# An antibody Fv against a halobacterial DUF6908 protein

The surface this binder covers is a patchwork of strands, loops and helices on a DUF6908 domain-containing protein from Halobacteria. It offers acidic side chains, exposed hydrophobic groups and an arginine to the two chains of an antibody Fv.

Target sequence: MVKFRNIITSIVSQHGESIDSEFYLDIESDSDEIMDLSIERHGDELTICQYYLQRGDLMRDPEIRFRVESDGEWTPIAYRIDALNAYEYSTEGLDIDDVLETWAENLRSQGFLDS

Starting Fv sequences: VH: EVKLEESGGGLVQPGGSMKLSCAASGFTFSDNAMDWVRQSPEKGLEWVAEIRSKAKNYAIHYAESVKGRFTVSRDDSKSSVYLQMNSLRAEDTGIYYCSGRGFLYWGQGTLVTVSA VL: QVVLTQSPGIMSASPGEKVTITCSASSSVFIMYWFQQKPGTSPKLWIYSTYFRASGVPARFRGSGSGTSYSLTISRMEAEDAATYYCQQIIYDEWTFGGGTKLEIK

The predicted pose of the binder on its target:
Amino acid sequence: MVKFRNIITSIVSQHGESIDSEFYLDIESDSDEIMDLSIERHGDELTICQYYLQRGDLMRDPEIRFRVESDGEWTPIAYRIDALNAYEYSTEGLDIDDVLETWAENLRSQGFLDS
Amino acid sequence: EVKLEESGGGLVQPGGSMKLSCAASGFTFSDNAMDWVRQSPEKGLEWVAEIRSKAKNYAIHYAESVKGRFTVSRDDSKSSVYLQMNSLRAEDTGIYYCSGRGFLYWGQGTLVTVSA
Amino acid sequence: QVVLTQSPGIMSASPGEKVTITCSASSSVFIMYWFQQKPGTSPKLWIYSTYFRASGVPARFRGSGSGTSYSLTISRMEAEDAATYYCQQIIYDEWTFGGGTKLEIK
Repeated sequence: MVKFRNIITSIVSQHGESIDSEFYLDIESDSDEIMDLSIERHGDELTICQYYLQRGDLMRDPEIRFRVESDGEWTPIAYRIDALNAYEYSTEGLDIDDVLETWAENLRSQGFLDS
Repeated sequence: EVKLEESGGGLVQPGGSMKLSCAASGFTFSDNAMDWVRQSPEKGLEWVAEIRSKAKNYAIHYAESVKGRFTVSRDDSKSSVYLQMNSLRAEDTGIYYCSGRGFLYWGQGTLVTVSA
Repeated sequence: QVVLTQSPGIMSASPGEKVTITCSASSSVFIMYWFQQKPGTSPKLWIYSTYFRASGVPARFRGSGSGTSYSLTISRMEAEDAATYYCQQIIYDEWTFGGGTKLEIK
């Protein structure tokens, strides 16, 4: 979680926004070989998504929605993979730390964060 | 527990016809696309056809190698998907699997042998 | 149609060895799926979306890659990992599979 939170916060800042404000970013990768990244903050909800087109359909892979708590912690409350028709939701939080750790490493290697 | 069970395979002559069935249980069949995949020693795994859910208007796609000869269909009330195979050729020989929910679920397969 | 070429076709590894299986695409794709198949059974989804292990897949399995070049890595080979592994793309045209890599235990 901390690694993922840090990389998303840095990406958002790099694009001229603050993680704590209302914003919508649709970030094209520097390569046509890597899925675009969208990051949206609306109220206390933060949604991070990578996606591609499949026969014209937008395919989220993954989309994760967080509730940003008053103490600054991020609680993952929704997880979606369109290709697997997978959707998980819990107001108590999802147990997906290994997904988030993997995704954080991938976002850095895919070039979404400049050094 | 999710189960997919194929049936209807067997021996058929070139030019013949055969219909495969796949009965599903343990998941919401009507919400999911269903696919047919075949396997042979010569070609390995080969995607054959897809039929989408009602929400996607039951859209159908075929591999080029079977287009015009095979017809996929589904019956949501029976949680079943079907593959009608016509004008069968020797290269259609293989184990036919049904698969669901983005290839997460697979049946055991049914053998189709096309031989004179 | 996107052609997936797996390498090697057959390989052996001793317990504890690091194993890498590659999948090369004829056109750039965004993600790769991986399947494990043991003799007499149907394929099982093993890695989805290039990186993520399906439920029940041991942590020693890791997927990587982008564009035209993808890999499945086992950090430390176990006897139960002996199987055939297939890559698959679901981005363009037909959902194509690689030719498979048969992994044997020494």

Every structure and binding effect described here is a computational prediction, not a measurement. Binder residues carry the prefix H: (heavy chain) or L: (light chain), while target residues have none. Numbering runs sequentially along each chain and follows no antibody scheme.

At the outset, the heavy chain meets R55, D57, L84 and N85. The light chain reaches from the loop at E33 to M35, across the strand bearing Y52 and Q54, to the helix running from D98 to N106. Each mutant is made from, and compared with, the baseline, meaning the best design so far.

## The heavy chain at R55 and N85

In the H:E50R mutant, the binder's predicted hold on the target is far weaker. The original glutamate, in CDR-H2, forms a salt bridge with R55, whereas the arginine finds no steady partner. L:D93 also loses its backbone hydrogen bond to R55, and new light-chain contacts do not make up the difference. The likely cause is the loss of a favorable charge pair, perhaps compounded by repulsion between the arginines.

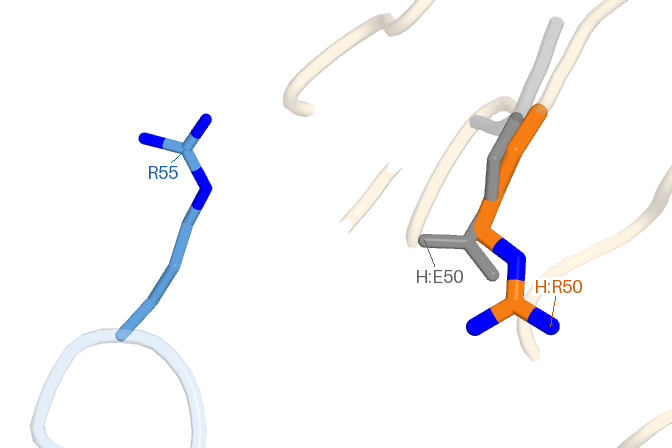
H:E50R beside R55, with the old side chain in gray, the new one in orange and the target in blue. Here and below, any dashes link polar atoms that lie close in one sampled model; a bond that most other predictions lack is treated as absent in the text.

The binder is next altered by H:D31T, and its computed grip stays about as it was. This CDR-H1 residue hydrogen-bonds to N85 through its backbone, which threonine does just as aspartate did. A main-chain contact can survive a change of side chain, and that probably explains the tolerance. The baseline keeps its aspartate.

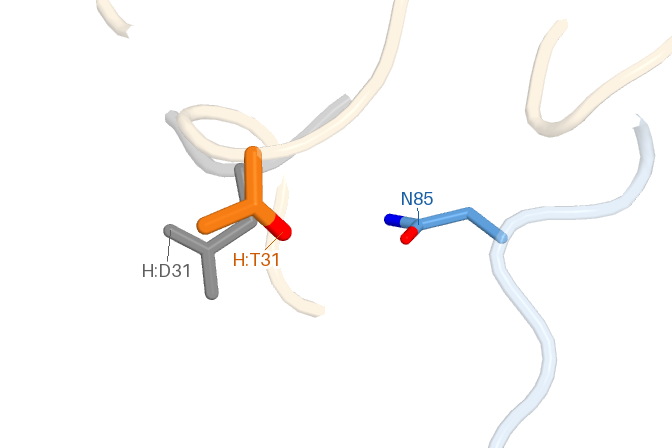
H:D31T shown with target residue N85.

The binder bearing H:E50Y is predicted to fall far short of the baseline. Tyrosine lies against R55 but cannot form the salt bridge, and the backbone bond from H:D31 to N85 disappears as well. An aromatic ring can be a good partner for arginine, yet here it seems a poor replacement for a carboxylate. Since tyrosine is neutral, the damage at this position does not require charge repulsion.

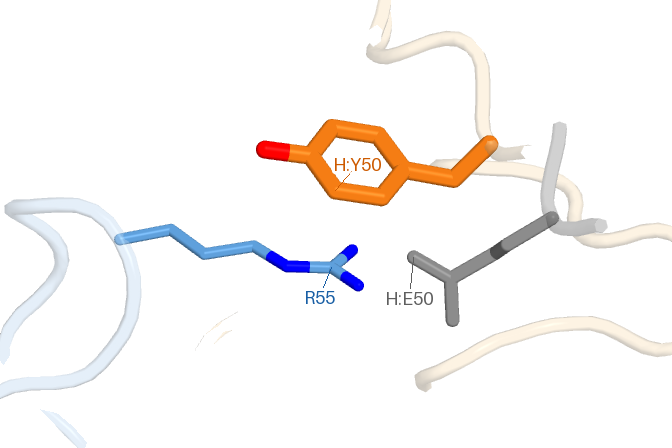
H:E50Y shown with target residue R55.

With H:E50K, the modelled hold is also much weaker. The prediction does not settle on a reliable arrangement of the complex, so the lysine's contacts cannot be interpreted. What arginine, tyrosine and lysine share is the absence of a negative charge, which suggests that R55 needs an acidic partner here. H:E50 stays.

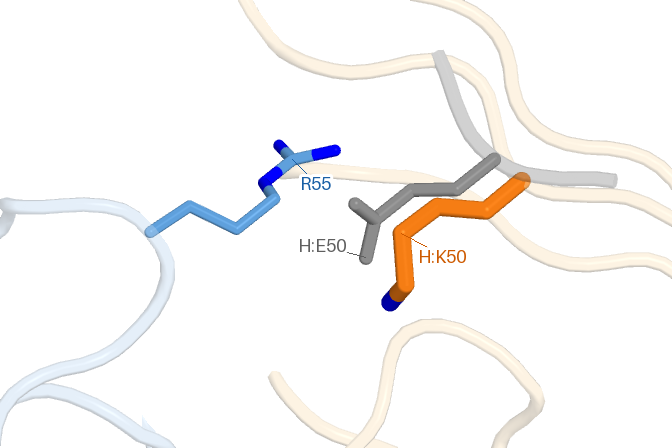
Close-up of H:E50K and R55.

## Around D61, L84 and N85

The substitution L:S49T tightens the predicted grip. Serine at this CDR-L2 position hydrogen-bonds to D61. Threonine preserves that bond and also packs against D61, while nearby L:F52 extends its contacts to P62 and W103. The added methyl group plausibly fills a little space without sacrificing the hydroxyl. The mutant becomes the baseline, even though H:R52 now sits close to the similarly charged R55.

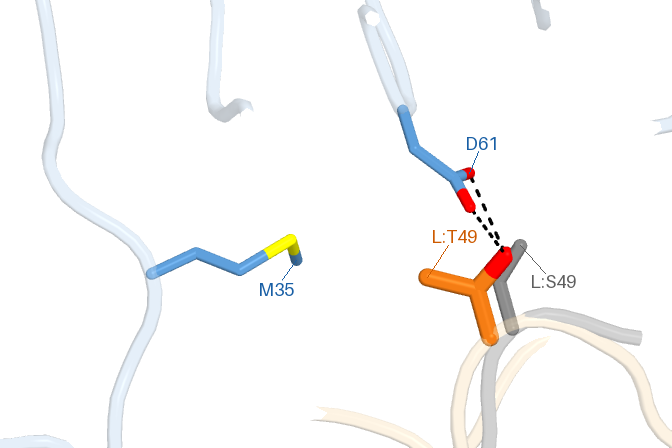
L:S49T with target residues M35 and D61.

The binder carrying L:Y48Q does far worse than this new baseline in the prediction. The tyrosine is a framework residue, but it takes a direct part in the interface: its hydroxyl can supply the hydrogen bond to Y79 while its ring rests against I81 and L84. Glutamine retains only the contact with L84. It apparently cannot reproduce that combination of reach and broad hydrophobic surface, so the tyrosine is kept.

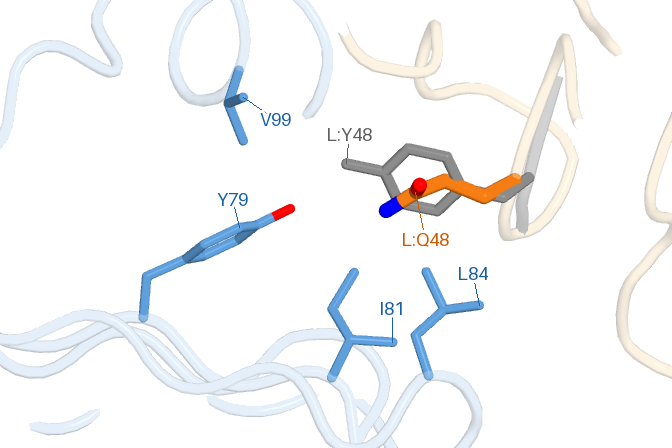
L:Y48Q among Y79, I81, L84 and V99.

In the L:Y92L mutant, the computed hold is essentially unchanged. Neither tyrosine nor leucine makes steady contact with the target from this CDR-L3 position. Elsewhere, L:F30 gains packing on D32, H:R52 moves away from R55, and L:D93 loses a salt bridge with R55. These shifts bring no net advantage, and the substitution is not carried forward.

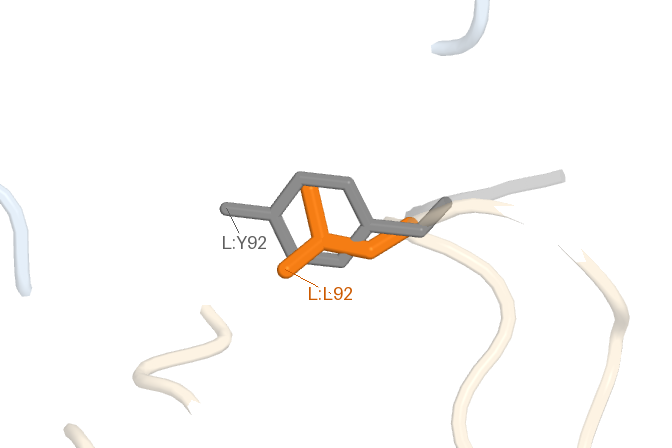
Close-up of L:Y92L, with no target residue near enough to be drawn.

Altering the binder by H:N32R greatly loosens its predicted grip. The asparagine in CDR-H1 hydrogen-bonds to N85, while arginine merely leans against it. The neighboring backbone bond from H:D31 to N85 is lost too, as is a distant salt bridge between L:R62 and E105. A long, charged side chain probably disturbs the close polar fit that a compact amide allows. H:N32 remains.

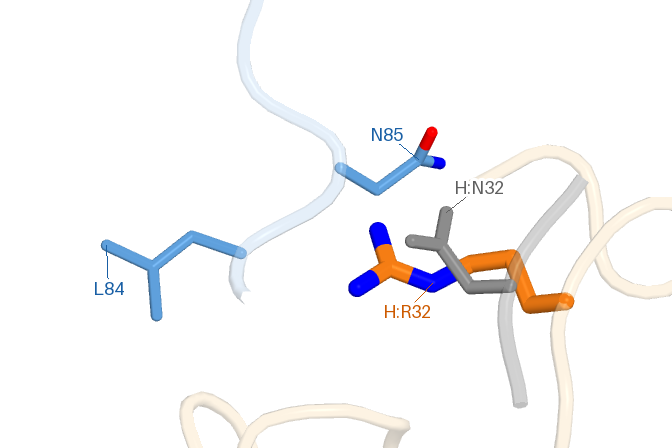
H:N32R with target residues L84 and N85.

## The D32 loop and the region around Y52

The binder bearing L:F30Q is predicted to outperform the baseline. Phenylalanine in CDR-L1 packs against E33, I34, M35 and Y52. Glutamine keeps I34 and M35, gives up E33 and Y52, and picks up D32. Around it, L:S28 now touches D32 and hydrogen-bonds to its backbone, and L:S66 meets E33, although L:R53 loses its salt bridge with D98.

A flexible polar side chain may suit this acidic loop better than a phenyl ring, letting the neighboring residues settle against it. The baseline now contains both L:S49T and L:F30Q.

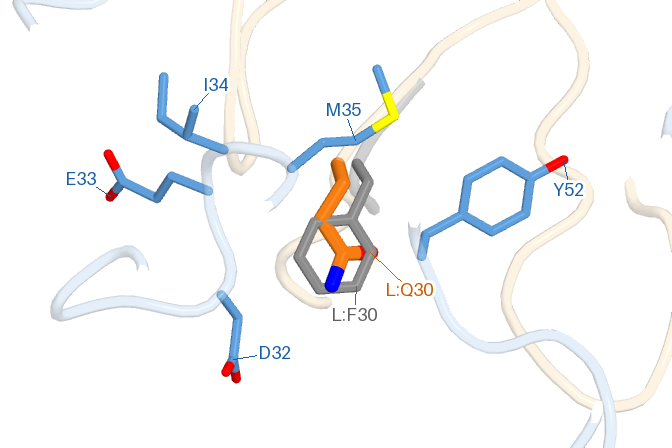
L:F30Q with D32, E33, I34, M35 and Y52.

In the L:I91Y mutant, the modelled hold is weaker. Both isoleucine and tyrosine pack on Y52 from CDR-L3, so the larger ring finds no new partner. Farther away, L:Y51 loses a hydrogen bond to Q110 and L:S28 loses packing on D32, while L:Q30 bonds to the D32 backbone and the L:R53 salt bridge returns. These mixed changes do not clearly explain the decline, though the extra bulk may shift how the light chain sits. Isoleucine is retained.

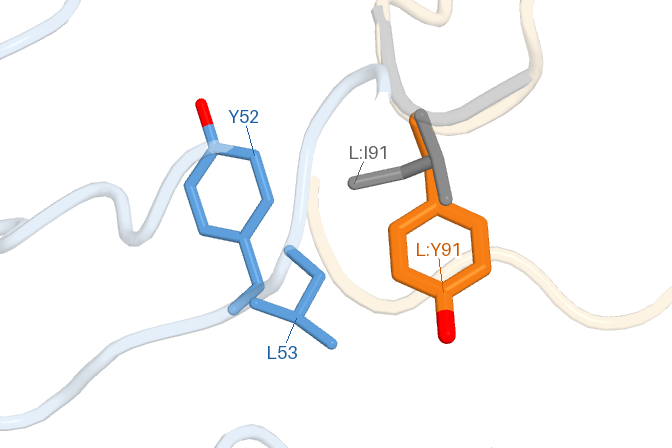
L:I91Y with target residues Y52 and L53.

Introducing H:G102S loosens the computed grip. The glycine in CDR-H3 only grazes A83 and L84, whereas serine makes a hydrogen bond to the backbone of A83. At the same time, L:S28 loses its bond and packing with D32. Glycine may permit a loop shape or a close approach that serine hinders, so an added hydrogen bond need not be a net gain. The baseline keeps glycine.

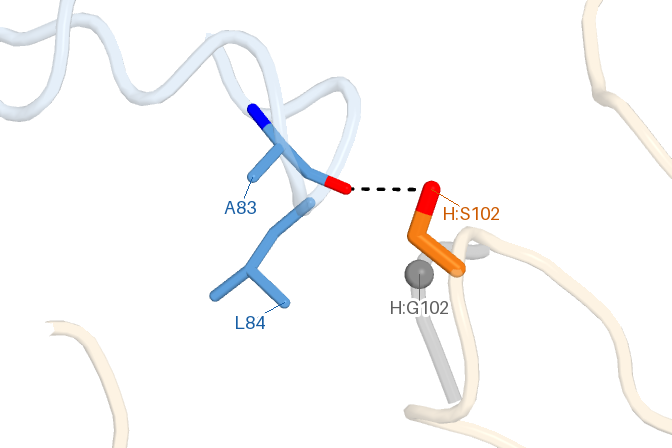
Close-up of H:G102S with A83 and L84.

The binder with L:I90K is expected to perform much like the baseline. Isoleucine at this CDR-L3 position hydrogen-bonds to Q54 through its backbone, and lysine packs against Q54 instead. L:Y33 gains a hydrogen bond to Y52 and a contact with A83, and L:T49 reaches M35, but L:S28 and L:Q30 give up some packing on the D32 loop. The gains and losses appear to cancel, and the lysine is not adopted.

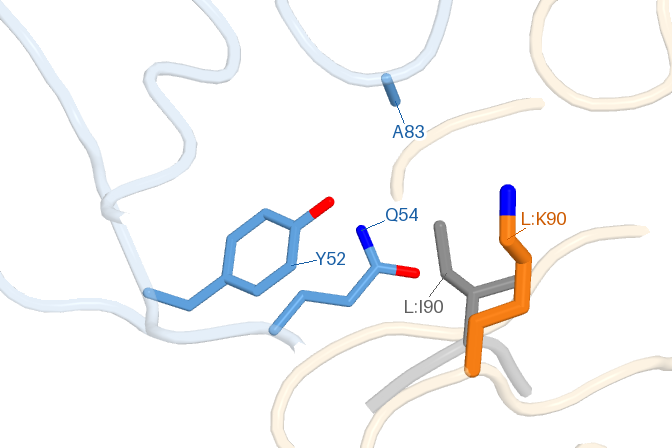
L:I90K with Y52, Q54 and A83.

In the L:D93E mutant, the predicted hold is about the same. The longer glutamate forms a salt bridge with R55 where the baseline aspartate makes a backbone hydrogen bond, and L:R53 regains D98. Against this, L:S28 and L:S66 lose their contacts with D32 and E33. Either acid seems acceptable at this CDR-L3 position, and aspartate stays.

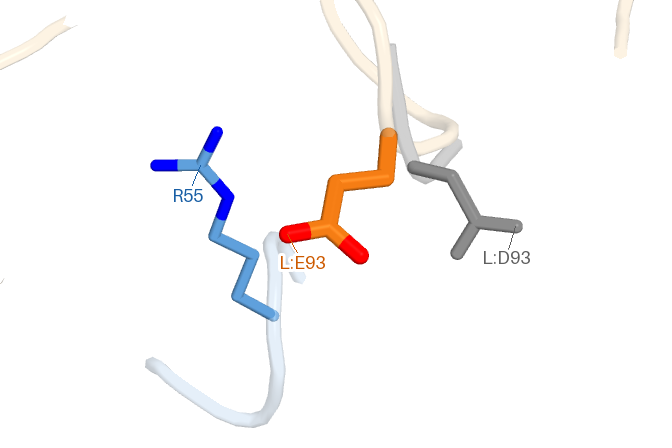
L:D93E shown with target residue R55.

## CDR-L2 and CDR-L3

The binder is altered by L:T49Y, and its modelled grip becomes far looser. Threonine packs on and hydrogen-bonds to D61. Tyrosine spreads over M35, D61 and P62 and bonds to the D61 backbone instead, while L:S28 and L:Q30 both lose contact with D32. Taken together, serine, threonine and tyrosine suggest a site with room for a methyl group, where a whole ring pushes CDR-L1 out of position. Threonine remains in the baseline.

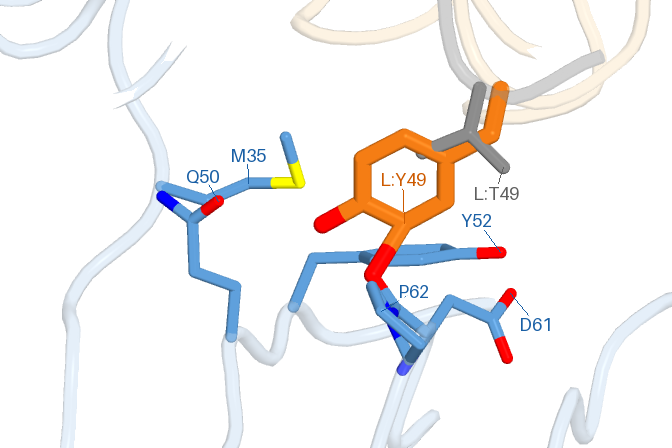
L:T49Y among M35, Q50, Y52, D61 and P62.

The binder bearing L:F52V underperforms the baseline in the prediction. The CDR-L2 phenylalanine lies against P62 and the helical residues V99, T102 and W103. Valine makes no lasting contact with the target, and L:S28 again lets go of D32. Being hydrophobic is apparently not enough, since the side chain must also be long enough to reach this patch. Phenylalanine is kept.

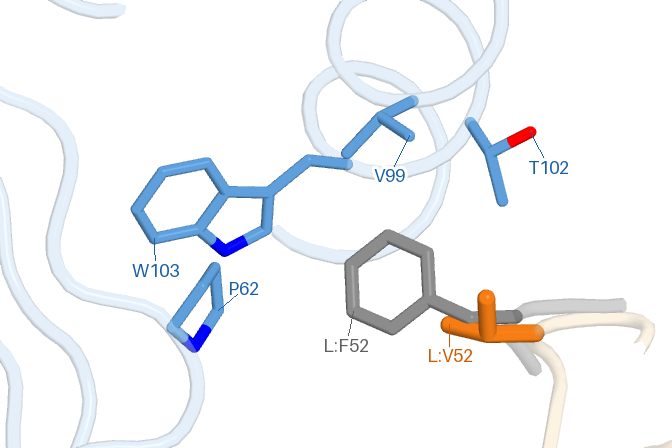
L:F52V with P62, V99, T102 and W103.

In the L:W95L mutant, the computed hold hardly changes. Tryptophan in CDR-L3 packs on Q54 and R55, whereas leucine only brushes R55, and H:N32 gains some packing on N85. The tryptophan's contacts may contribute less than its size suggests, or the heavy chain may compensate. With no advantage to the change, the baseline keeps tryptophan.

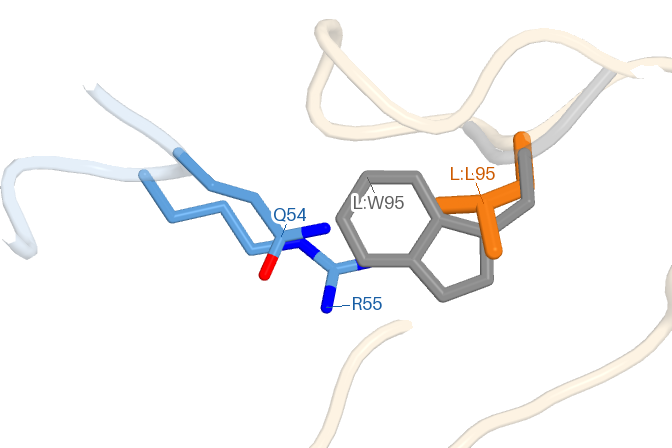
Close-up of L:W95L with Q54 and R55.

The substitution L:E94P tightens the predicted grip. Neither residue contacts the target steadily from this CDR-L3 position. Elsewhere, L:R53 recovers its salt bridge with D98 and L:S28 loses packing on D32, but both changes also occur in mutants that bring no gain, so the contacts do not explain the result. Proline might stiffen the loop beside L:D93, or removing a negative charge might help against an acidic target. The mutant becomes the baseline.

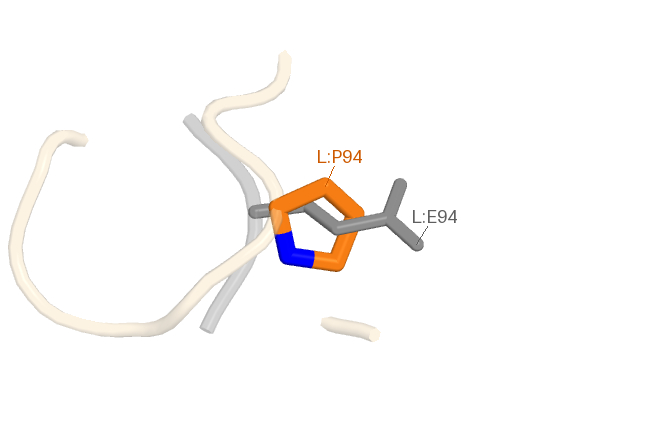
L:E94P, which has no target residue close enough to be drawn.

## The interface as a whole

The best design combines L:S49T, L:F30Q and L:E94P, with the heavy chain unchanged. It is predicted to bind far better than the starting Fv, and its interface is modelled with confidence.

Final Fv sequences: VH: EVKLEESGGGLVQPGGSMKLSCAASGFTFSDNAMDWVRQSPEKGLEWVAEIRSKAKNYAIHYAESVKGRFTVSRDDSKSSVYLQMNSLRAEDTGIYYCSGRGFLYWGQGTLVTVSA VL: QVVLTQSPGIMSASPGEKVTITCSASSSVQIMYWFQQKPGTSPKLWIYTTYFRASGVPARFRGSGSGTSYSLTISRMEAEDAATYYCQQIIYDPWTFGGGTKLEIK

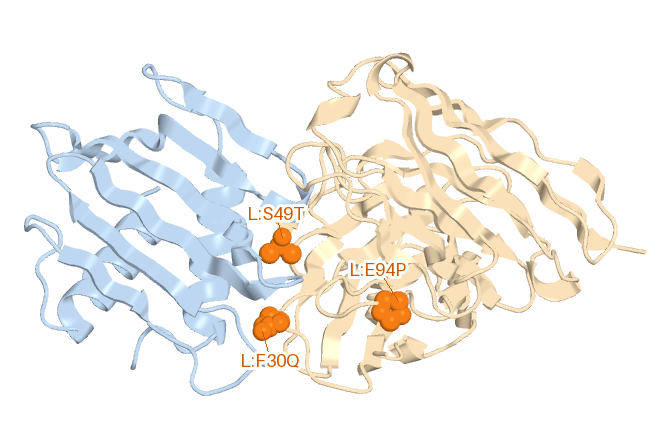
The final complex, with the target in pale blue, the binder in pale orange and the side chains that differ from the start as orange spheres.

The predictions favor a binder that meets R55 with glutamate at H:50, supported by either acid at L:93, and meets N85 with a compact asparagine at H:32. They favor aromatic side chains on the hydrophobic patches: tyrosine at L:48 against Y79, I81 and L84, and phenylalanine at L:52 against P62, V99, T102 and W103. Threonine is the preferred residue of those tried at L:49, opposite D61. Glutamine at L:30 suits the acidic D32 loop, and proline at L:94 helps without steadily touching the target. H:31, L:90, L:92 and L:95 each tolerate the substitution tried.

The same predictions argue against giving up the negative charge at H:50, putting arginine at H:32, or shrinking the aromatics at L:48 and L:52. They also discourage extra bulk in the form of tyrosine at L:49 or L:91, or even serine at H:102. On this surface, a new contact appears worthwhile only when the surrounding loops can keep their fit.